# Reading a nanobody interface on a Pseudovibrio protein

Our target is PsAD26_00092, a UPF0235 family protein from Pseudovibrio. The site we care about is a patch of strands and neighbouring loops, where hydrophobic side chains lie among polar and charged ones.

Here is the target: MAEQERPWKLQADGILITVRLTPRSSKDQVEKIGEQSDSRPLVLARVRAVPEKGAANKAVANLFAKVLSVPKSSAEVIAGSTARIKTLRVYGEPQELQKRLEDHLS

And here is the starting binder, a 122-residue nanobody: EVQLVESGGGLVQPGGSLTLSCAASGFTFDDYPMAWYRQAPGKKRELVAGIIGESYTTYMDSVKGRFTISRDNAKNSVYLQMNSLRAEDTAVYYCAALLHFWGWSPSDMNYWGQGTLVTVSS

Modelled complex:
């Protein structure tokens, strides 16, 4: 039975997450799994930070570090730095990170 | 129009080295995930190495320590340095790119090059 595609991939040293970010929001929140127009799933998130490249990227990385209970230095946007769809790297034990993310999204 | 053009393939003896290059055009190169795949006759196309952003890299187990993926955004190019080559590395090597990282399956790739042949034989 094929597993439903998830917006994250486990790595040996952590997890890669595909995130659609809404900046300049009223709150910082990891919301839910949504879809791009091609039916690819992604995690929807919003941050208060302005949509300037450095501020919003830092804010979303810090937000996911908080949700996943890891140090801020363990999370970083590694692709999509000027785009709304981003690749976020979170360092840590991959199965624990996935469980924490799934628990938050449930 | 997005184009990926591989070069650098050829015949090499076991233990030798080659550098593969992939010149990219038709998109902004700096941030897109890029990868090298290979396909030997009768085998499935398989990921050799991938790179996301400047320095996040992954390698198939059999090439770790021997192959290095890198990119040069000023030249819109991605490279595969192949050292300590073995007969099992014989394959057509393909450059690939994707617009957003969804995974390293061949079906996740948005663009493919035409391939360059690497033959390792004594």
């Amino acid at each position: 039975m094929a597993e439903q595609e998830r917006p994250w991939k486990l790595q040996a040293d952590g997890i890669l997450i595909t995130v659609r970010l809404t900046p300049r929001s009223s709150k910082d929140q990891v919301e839910k799994i949504g879809e791009q127009s091609d039916s690819r799933p992604l995690v929807l998130a919003r941050v208060r930070a302005v949509p300037e490249k450095g501020a919003a990227n830092k804010a979303v990385a810090n937000l996911f570090a908080k949700v996943l209970s890891v140090p801020k230095s363990s999370a970083e946007v590694i692709a999509g730095s000027t785009a709304r769809i981003k690749t976020l790297r979170v360092y840590g034990e991959p199965q624990e990170l996935q469980k924490r993310l799934e628990d938050h999204l449930s | 129009e997005v184009q990926l053009v591989e070069s650098g393939g050829g015949l090499v003896q076991p233990g030798g080295s080659l550098t593969l290059s992939c010149a990219a055009s038709g998109f902004t190169f700096d941030d897109y995930p890029m990868a090298w795949y290979r396909q030997a006759p009768g085998k499935k196309r398989e990921l050799v190495a991938g790179i996301i952003g400047e320095s996040y890299t992954t390698y198939m187990d059999s090439v770790k320590g021997r192959f290095t993926i890198s990119r040069d955004n000023a030249k819109n190019s991605v490279y595969l340095q192949m050292n300590s080559l073995r007969a099992e590395d014989t394959a057509v090597y393909y450059c690939a790119a994707l617009l957003h990282f969804w995974g390293w399956s061949p079906s996740d790739m948005n663009y493919w090059g035409q391939g360059t042949l690497v033959t390792v034989s004594s």

We number residues sequentially along each chain, without an antibody numbering scheme. In the binder's CDR1, Asp31 meets the target loop at Gly80 and Ser81. In CDR2, Ile52 and Tyr56 lie against target Ile78. CDR3 brings His100, Phe101 and Trp102 to the strands and sets Asp108 beside target Arg40.

We compare each variant with the best design so far, the incumbent. Keep in mind that every structure and outcome is a computed prediction, with no experiment behind it.

## 1. F101Y

Owing to F101Y, the complex is predicted to weaken sharply. In the incumbent, this CDR3 phenylalanine nestles among target Lys9, Leu16 and Thr87, while its backbone hydrogen-bonds to Thr18. The variant cannot be placed reliably, so we can only infer that the niche has no room, or no partner, for an added hydroxyl.

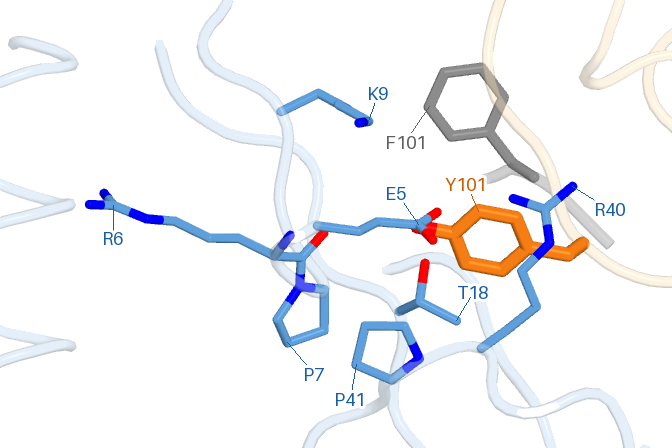
F101Y is laid onto the incumbent's pose, with the old side chain gray, the new one orange and target residues, including Lys9 and Thr18, blue. Throughout, dashed lines are the polar contacts of just the one model drawn; a bond that most other predictions lack is treated as absent in the text.

## 2. H100W/F101S

We modify CDR3 through H100W/F101S, and predicted affinity falls steeply. Binder His100 ordinarily rests on target Ile85, next to the phenylalanine we just met. Tryptophan adds bulk at one position while serine removes a ring from the other. No dependable binding arrangement emerges, and we cannot divide the blame between the swaps.

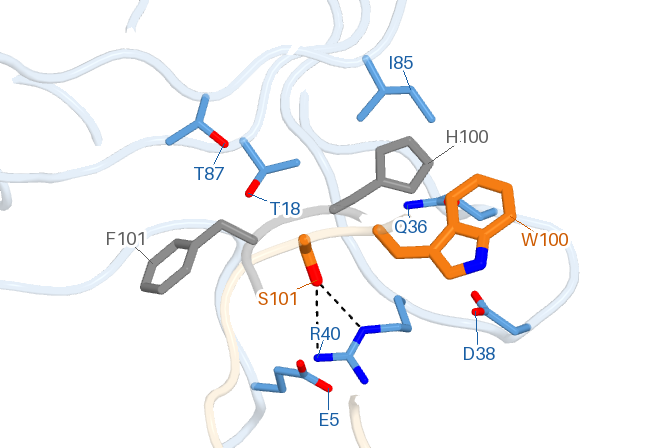
H100W/F101S is shown with target residues including Thr18, Ile85 and Thr87.

## 3. G53F

It seems from the modelling that the G53F variant binds far less strongly than the incumbent. Gly53, in CDR2, only grazes target Ile78. Does that leave space to fill? Perhaps not: a large ring may crowd the target strand, or the binder loop may need glycine's backbone freedom. The variant's placement is too uncertain to tell us.

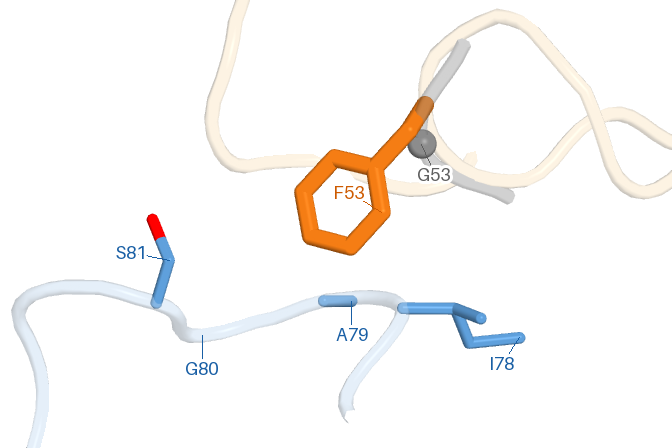
G53F is overlaid on the incumbent's pose beside target Ile78, Ala79 and Gly80.

## 4. D31P/G103L

For D31P/G103L, we compute much weaker binding. Binder Asp31 lies against target Ala79 and Gly80 and hydrogen-bonds to the backbone of Gly80 and Ser81, while Gly103 in CDR3 just brushes target Lys9. Proline removes the carboxylate, and leucine puts bulk at a flexible position. Either could hurt, and we have no trustworthy new contacts to inspect.

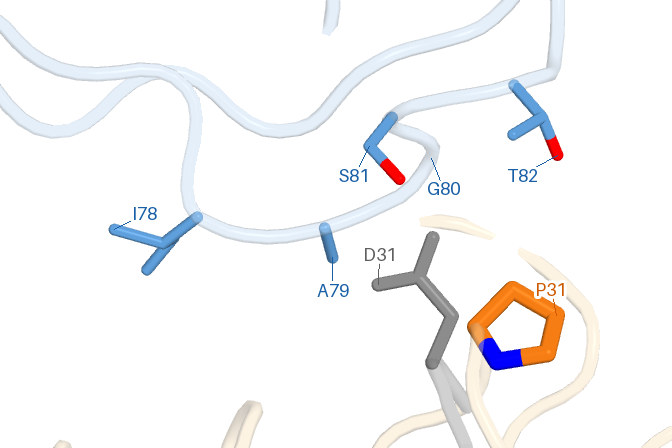
D31P is laid onto the incumbent's pose near target Ala79, Gly80 and Ser81.

## 5. I52L

Owing to I52L, the modelled complex weakens. Ile52 in CDR2 makes a hydrophobic contact with target Ile78. Leucine is just as large and as greasy, but it branches farther from the backbone. Its position is uncertain here, though the result suggests that shape matters at this contact.

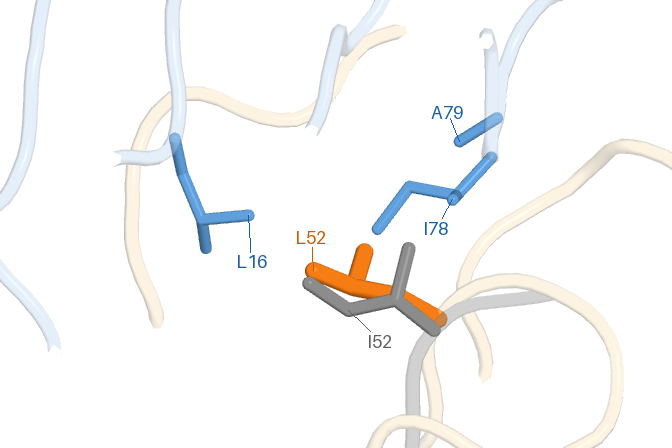
I52L appears with target Leu16, Ile78 and Ala79.

## 6. G103L/D108Y

We alter CDR3 through G103L/D108Y, and expected affinity drops a long way. Binder Asp108 forms a salt bridge with target Arg40 but also sits near the like charge of Glu5. Tyrosine would remove the attraction along with the repulsion. With the leucine swap present too, and no reliable structure, we cannot say what the salt bridge alone is worth.

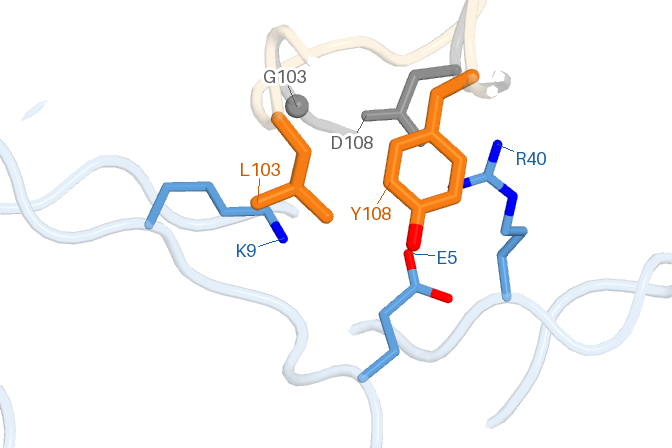
G103L/D108Y is overlaid on the incumbent's pose with target Glu5, Lys9 and Arg40.

## 7. D31Y

The D31Y variant seems, in the prediction, to bind much less strongly than the incumbent. This time we change the CDR1 aspartate alone, and the binder finds no convincing seat. A small carboxylate suits the backbone NH groups of a loop, and a bulky tyrosine probably cannot reproduce those bonds at target Gly80 and Ser81.

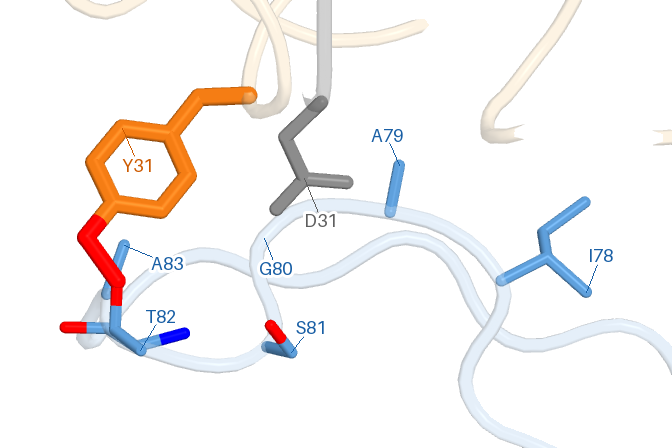
D31Y is shown by the target stretch from Ile78 to Ala83.

## 8. Y56H

For Y56H, the computed result is weaker binding. Tyr56 in CDR2 hydrogen-bonds to target Gln11 and leans on Leu16, Ile78 and Arg89. Histidine is shorter and more polar, so it plausibly covers this patch less well, although its own contacts remain unresolved.

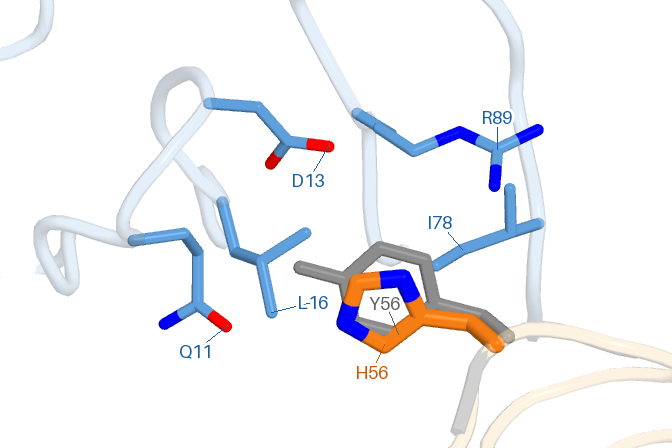
Y56H appears with target Gln11, Leu16, Ile78 and Arg89.

## 9. D31F

Owing to D31F, the complex is expected to weaken greatly. Phenylalanine's side chain has nothing to replace the hydrogen bonds that binder Asp31 makes to the target loop. As with tyrosine, we get no reliable placement, and the loss of a small polar group is a likely cause. Our incumbent is still the starting design.

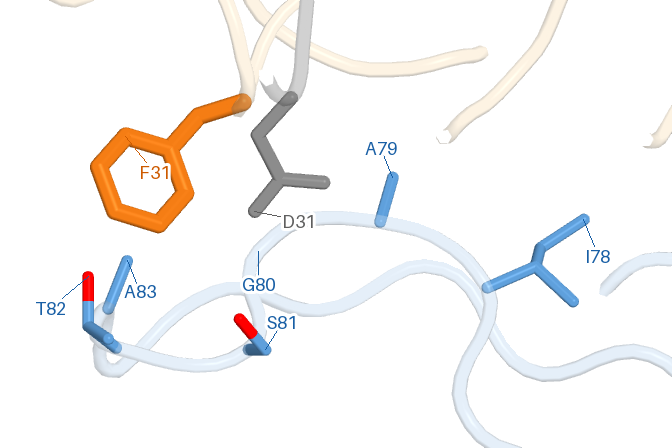
D31F is shown with target Gly80, Ser81 and their neighbours.

## 10. W102Y

We modify the binder through W102Y, and its predicted affinity rises. Trp102 in CDR3 lies against target Thr18, Arg40 and Leu42, with a backbone hydrogen bond to Lys9. Tyrosine keeps Thr18 and Arg40, gives up the Leu42 contact and the Lys9 bond, and now both touches Pro41 and hydrogen-bonds to its backbone.

So we still have an aromatic ring for packing, and its hydroxyl has apparently found a partner, which may explain the gain. We carry W102Y forward in the new incumbent.

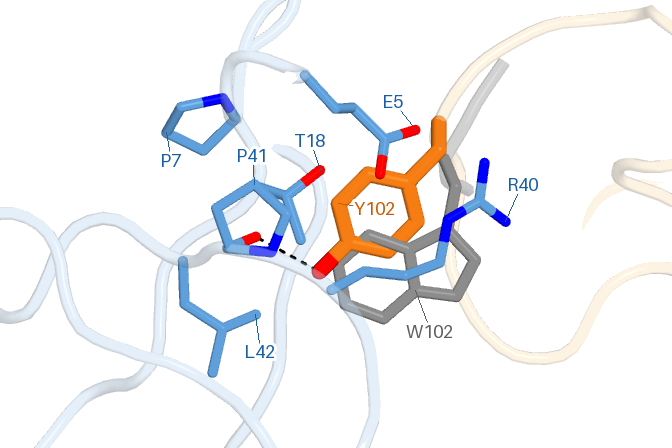
W102Y appears among target Thr18, Arg40, Pro41 and Leu42.

## 11. I52L

On this new background, the I52L variant seems to bind less strongly than the incumbent in the model. Leucine meets target Ile78, just as isoleucine does, and binder Tyr102 even picks up the backbone bond to target Lys9. These contacts don't explain the loss, but we have now seen the same preference in two backgrounds. We keep isoleucine.

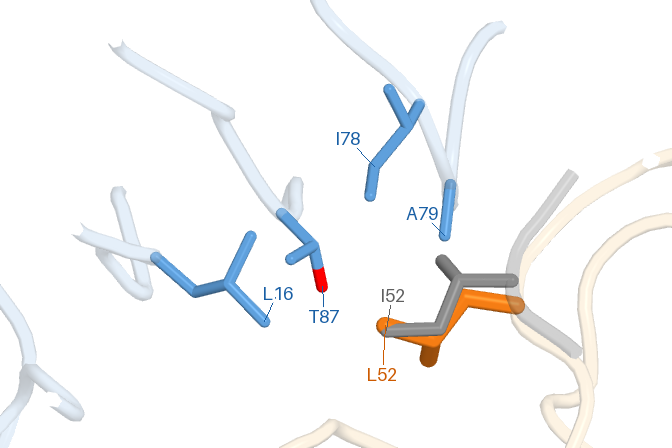
I52L is shown with target Leu16, Ile78, Ala79 and Thr87.

## 12. G103K

For G103K, we compute far weaker binding. Here the CDR3 glycine changes alone, and its light touch on target Lys9 gives way to a complex too uncertain to read. Repulsion between lysines is possible. But both variants with neutral leucine here also fare badly, albeit with other swaps, so a need for glycine's size or flexibility is the broader explanation.

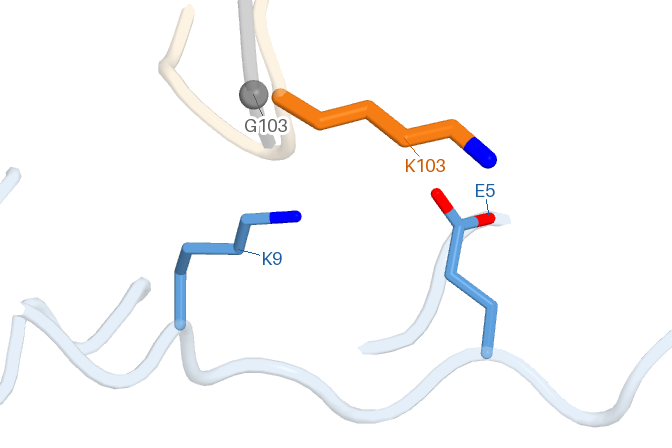
G103K appears with target Glu5 and Lys9.

## 13. D31F

Owing to D31F, now alongside Tyr102, the predicted complex weakens. In this incumbent, binder Asp31 rests on target Gly80 and hydrogen-bonds to Ser81 and Thr82. Phenylalanine merely skims Ala79. The backbone bond between binder Gly53 and target Ile78 also disappears, so the disturbance seems to reach CDR2. A new hydrogen bond from binder Tyr102 to target Gln36 evidently does not compensate.

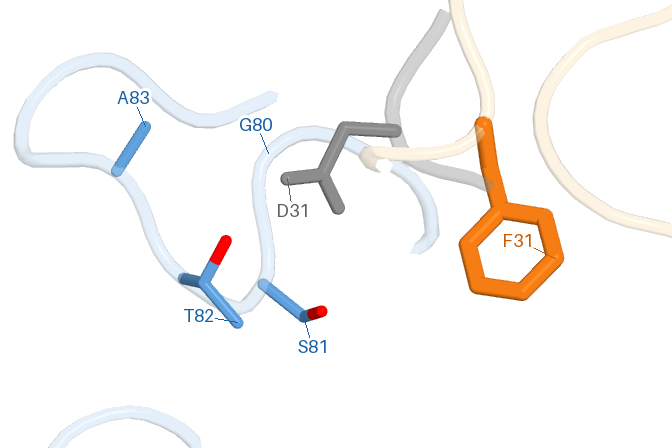
D31F is shown by the target loop from Gly80 to Ala83.

## 14. D30E

We change CDR1 through D30E, and modelled affinity rises. Binder Asp30 has no lasting contact with the target, whereas glutamate, with the same charge and one more carbon, just reaches Thr82. Next door, binder Asp31 now packs against that threonine, and binder Tyr102 gains the backbone bond to target Lys9. The benefit may therefore be indirect, through a better-seated loop. D30E joins the incumbent.

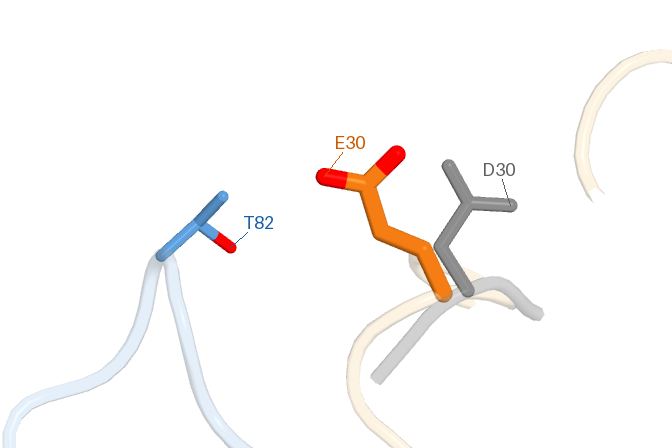
D30E appears beside target Thr82.

## 15. S55D/L99E

It seems that the S55D/L99E variant binds more strongly than the incumbent, as computed. These swaps add negative charge to CDR2 and CDR3, yet neither position holds a steady target contact before or after. Meanwhile, binder Tyr56 stops packing against target Gln11, and binder Tyr102 loses its bond to target Lys9.

The contacts don't account for the gain. Longer-range attraction to the target's lysines and arginines is one guess. We carry both swaps forward without crediting either alone.

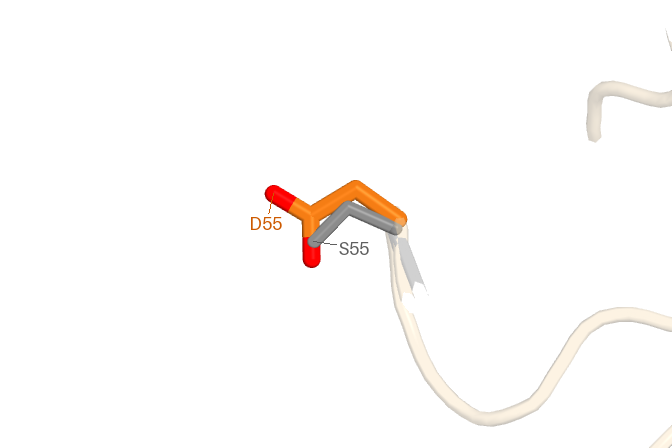
S55D is shown with no target residue close enough to draw.

## 16. F101L

For F101L, the computed binding is much weaker. The incumbent's Phe101 still sits among target Lys9, Leu16 and Thr87, while the leucine variant has no well-defined placement. Leucine is hydrophobic but lacks the broad, flat ring. Taken with the tyrosine and serine variants, this suggests a niche that selects for both shape and nonpolar character.

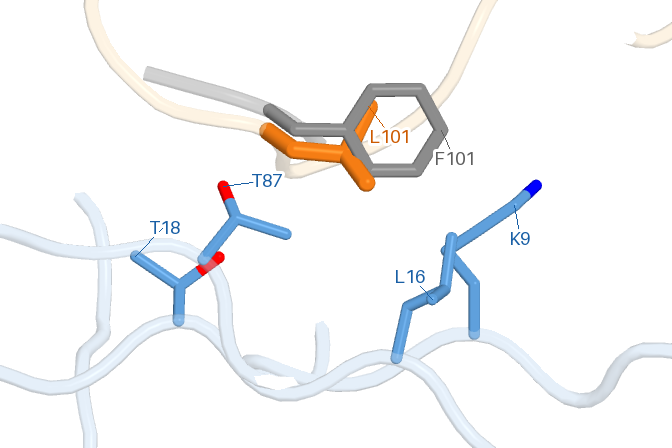
F101L appears with target Lys9, Leu16, Thr18 and Thr87.

## 17. D31S

Owing to D31S, the complex is predicted to weaken. The incumbent's Asp31 presses against target Gly80 and Thr82 and makes hydrogen bonds along Gly80, Ser81 and Thr82. Serine makes only glancing contact from Ala79 to Thr82. Being small and polar is apparently not enough, and this loop seems to want the carboxylate's reach or charge.

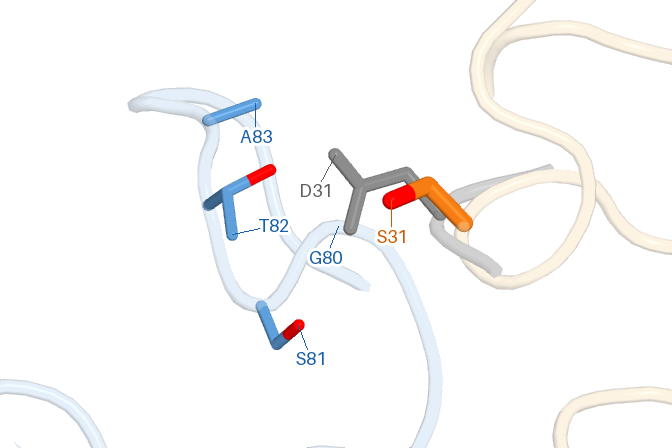
D31S is shown with target Gly80, Ser81, Thr82 and Ala83.

## What this target wants from a binder

Our best design comes from trial 15. It carries D30E/S55D/L99E/W102Y, ranks far above the start in predicted binding, and has a confidently modelled interface.

Here is its sequence: EVQLVESGGGLVQPGGSLTLSCAASGFTFEDYPMAWYRQAPGKKRELVAGIIGEDYTTYMDSVKGRFTISRDNAKNSVYLQMNSLRAEDTAVYYCAALEHFYGWSPSDMNYWGQGTLVTVSS

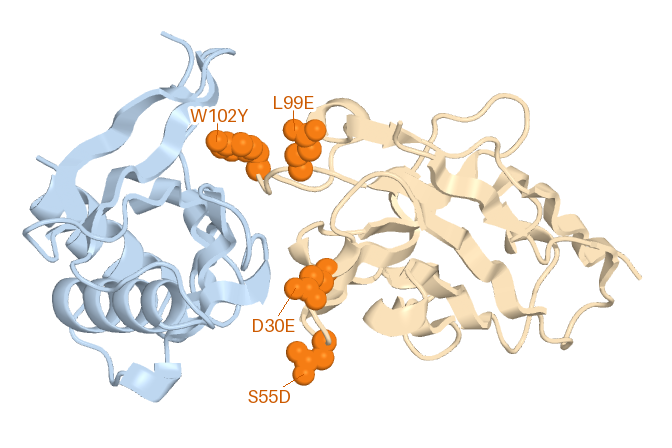
The whole final complex shows the target in pale blue and the binder in pale orange, with side chains that differ from the start as orange spheres.

So what do the predictions favor? In CDR1, they favor aspartate at position 31, hydrogen-bonded to the target loop from Gly80 to Thr82, with glutamate beside it at 30. In CDR2, they favor the branched Ile52 against target Ile78, Gly53 bonded backbone to backbone with that same residue, and Tyr56 spread over target Leu16, Ile78 and Arg89.

In CDR3, they favor two different rings: nonpolar Phe101 among target Lys9, Leu16 and Thr87, and Tyr102, which can hydrogen-bond to the backbone of target Pro41. Binder His100 keeps its contact with target Ile85, and binder Asp108 its salt bridge with target Arg40, though neither is tested alone. The binder's acidic Asp55 and Glu99 are favored as a pair, for reasons we cannot pin down.

Finally, the predictions argue against large side chains at binder Gly53 and Gly103, and against rings or serine at Asp31. They also warn us that a conservative swap need not be harmless: I52L and F101Y look mild on paper, and both cost predicted affinity.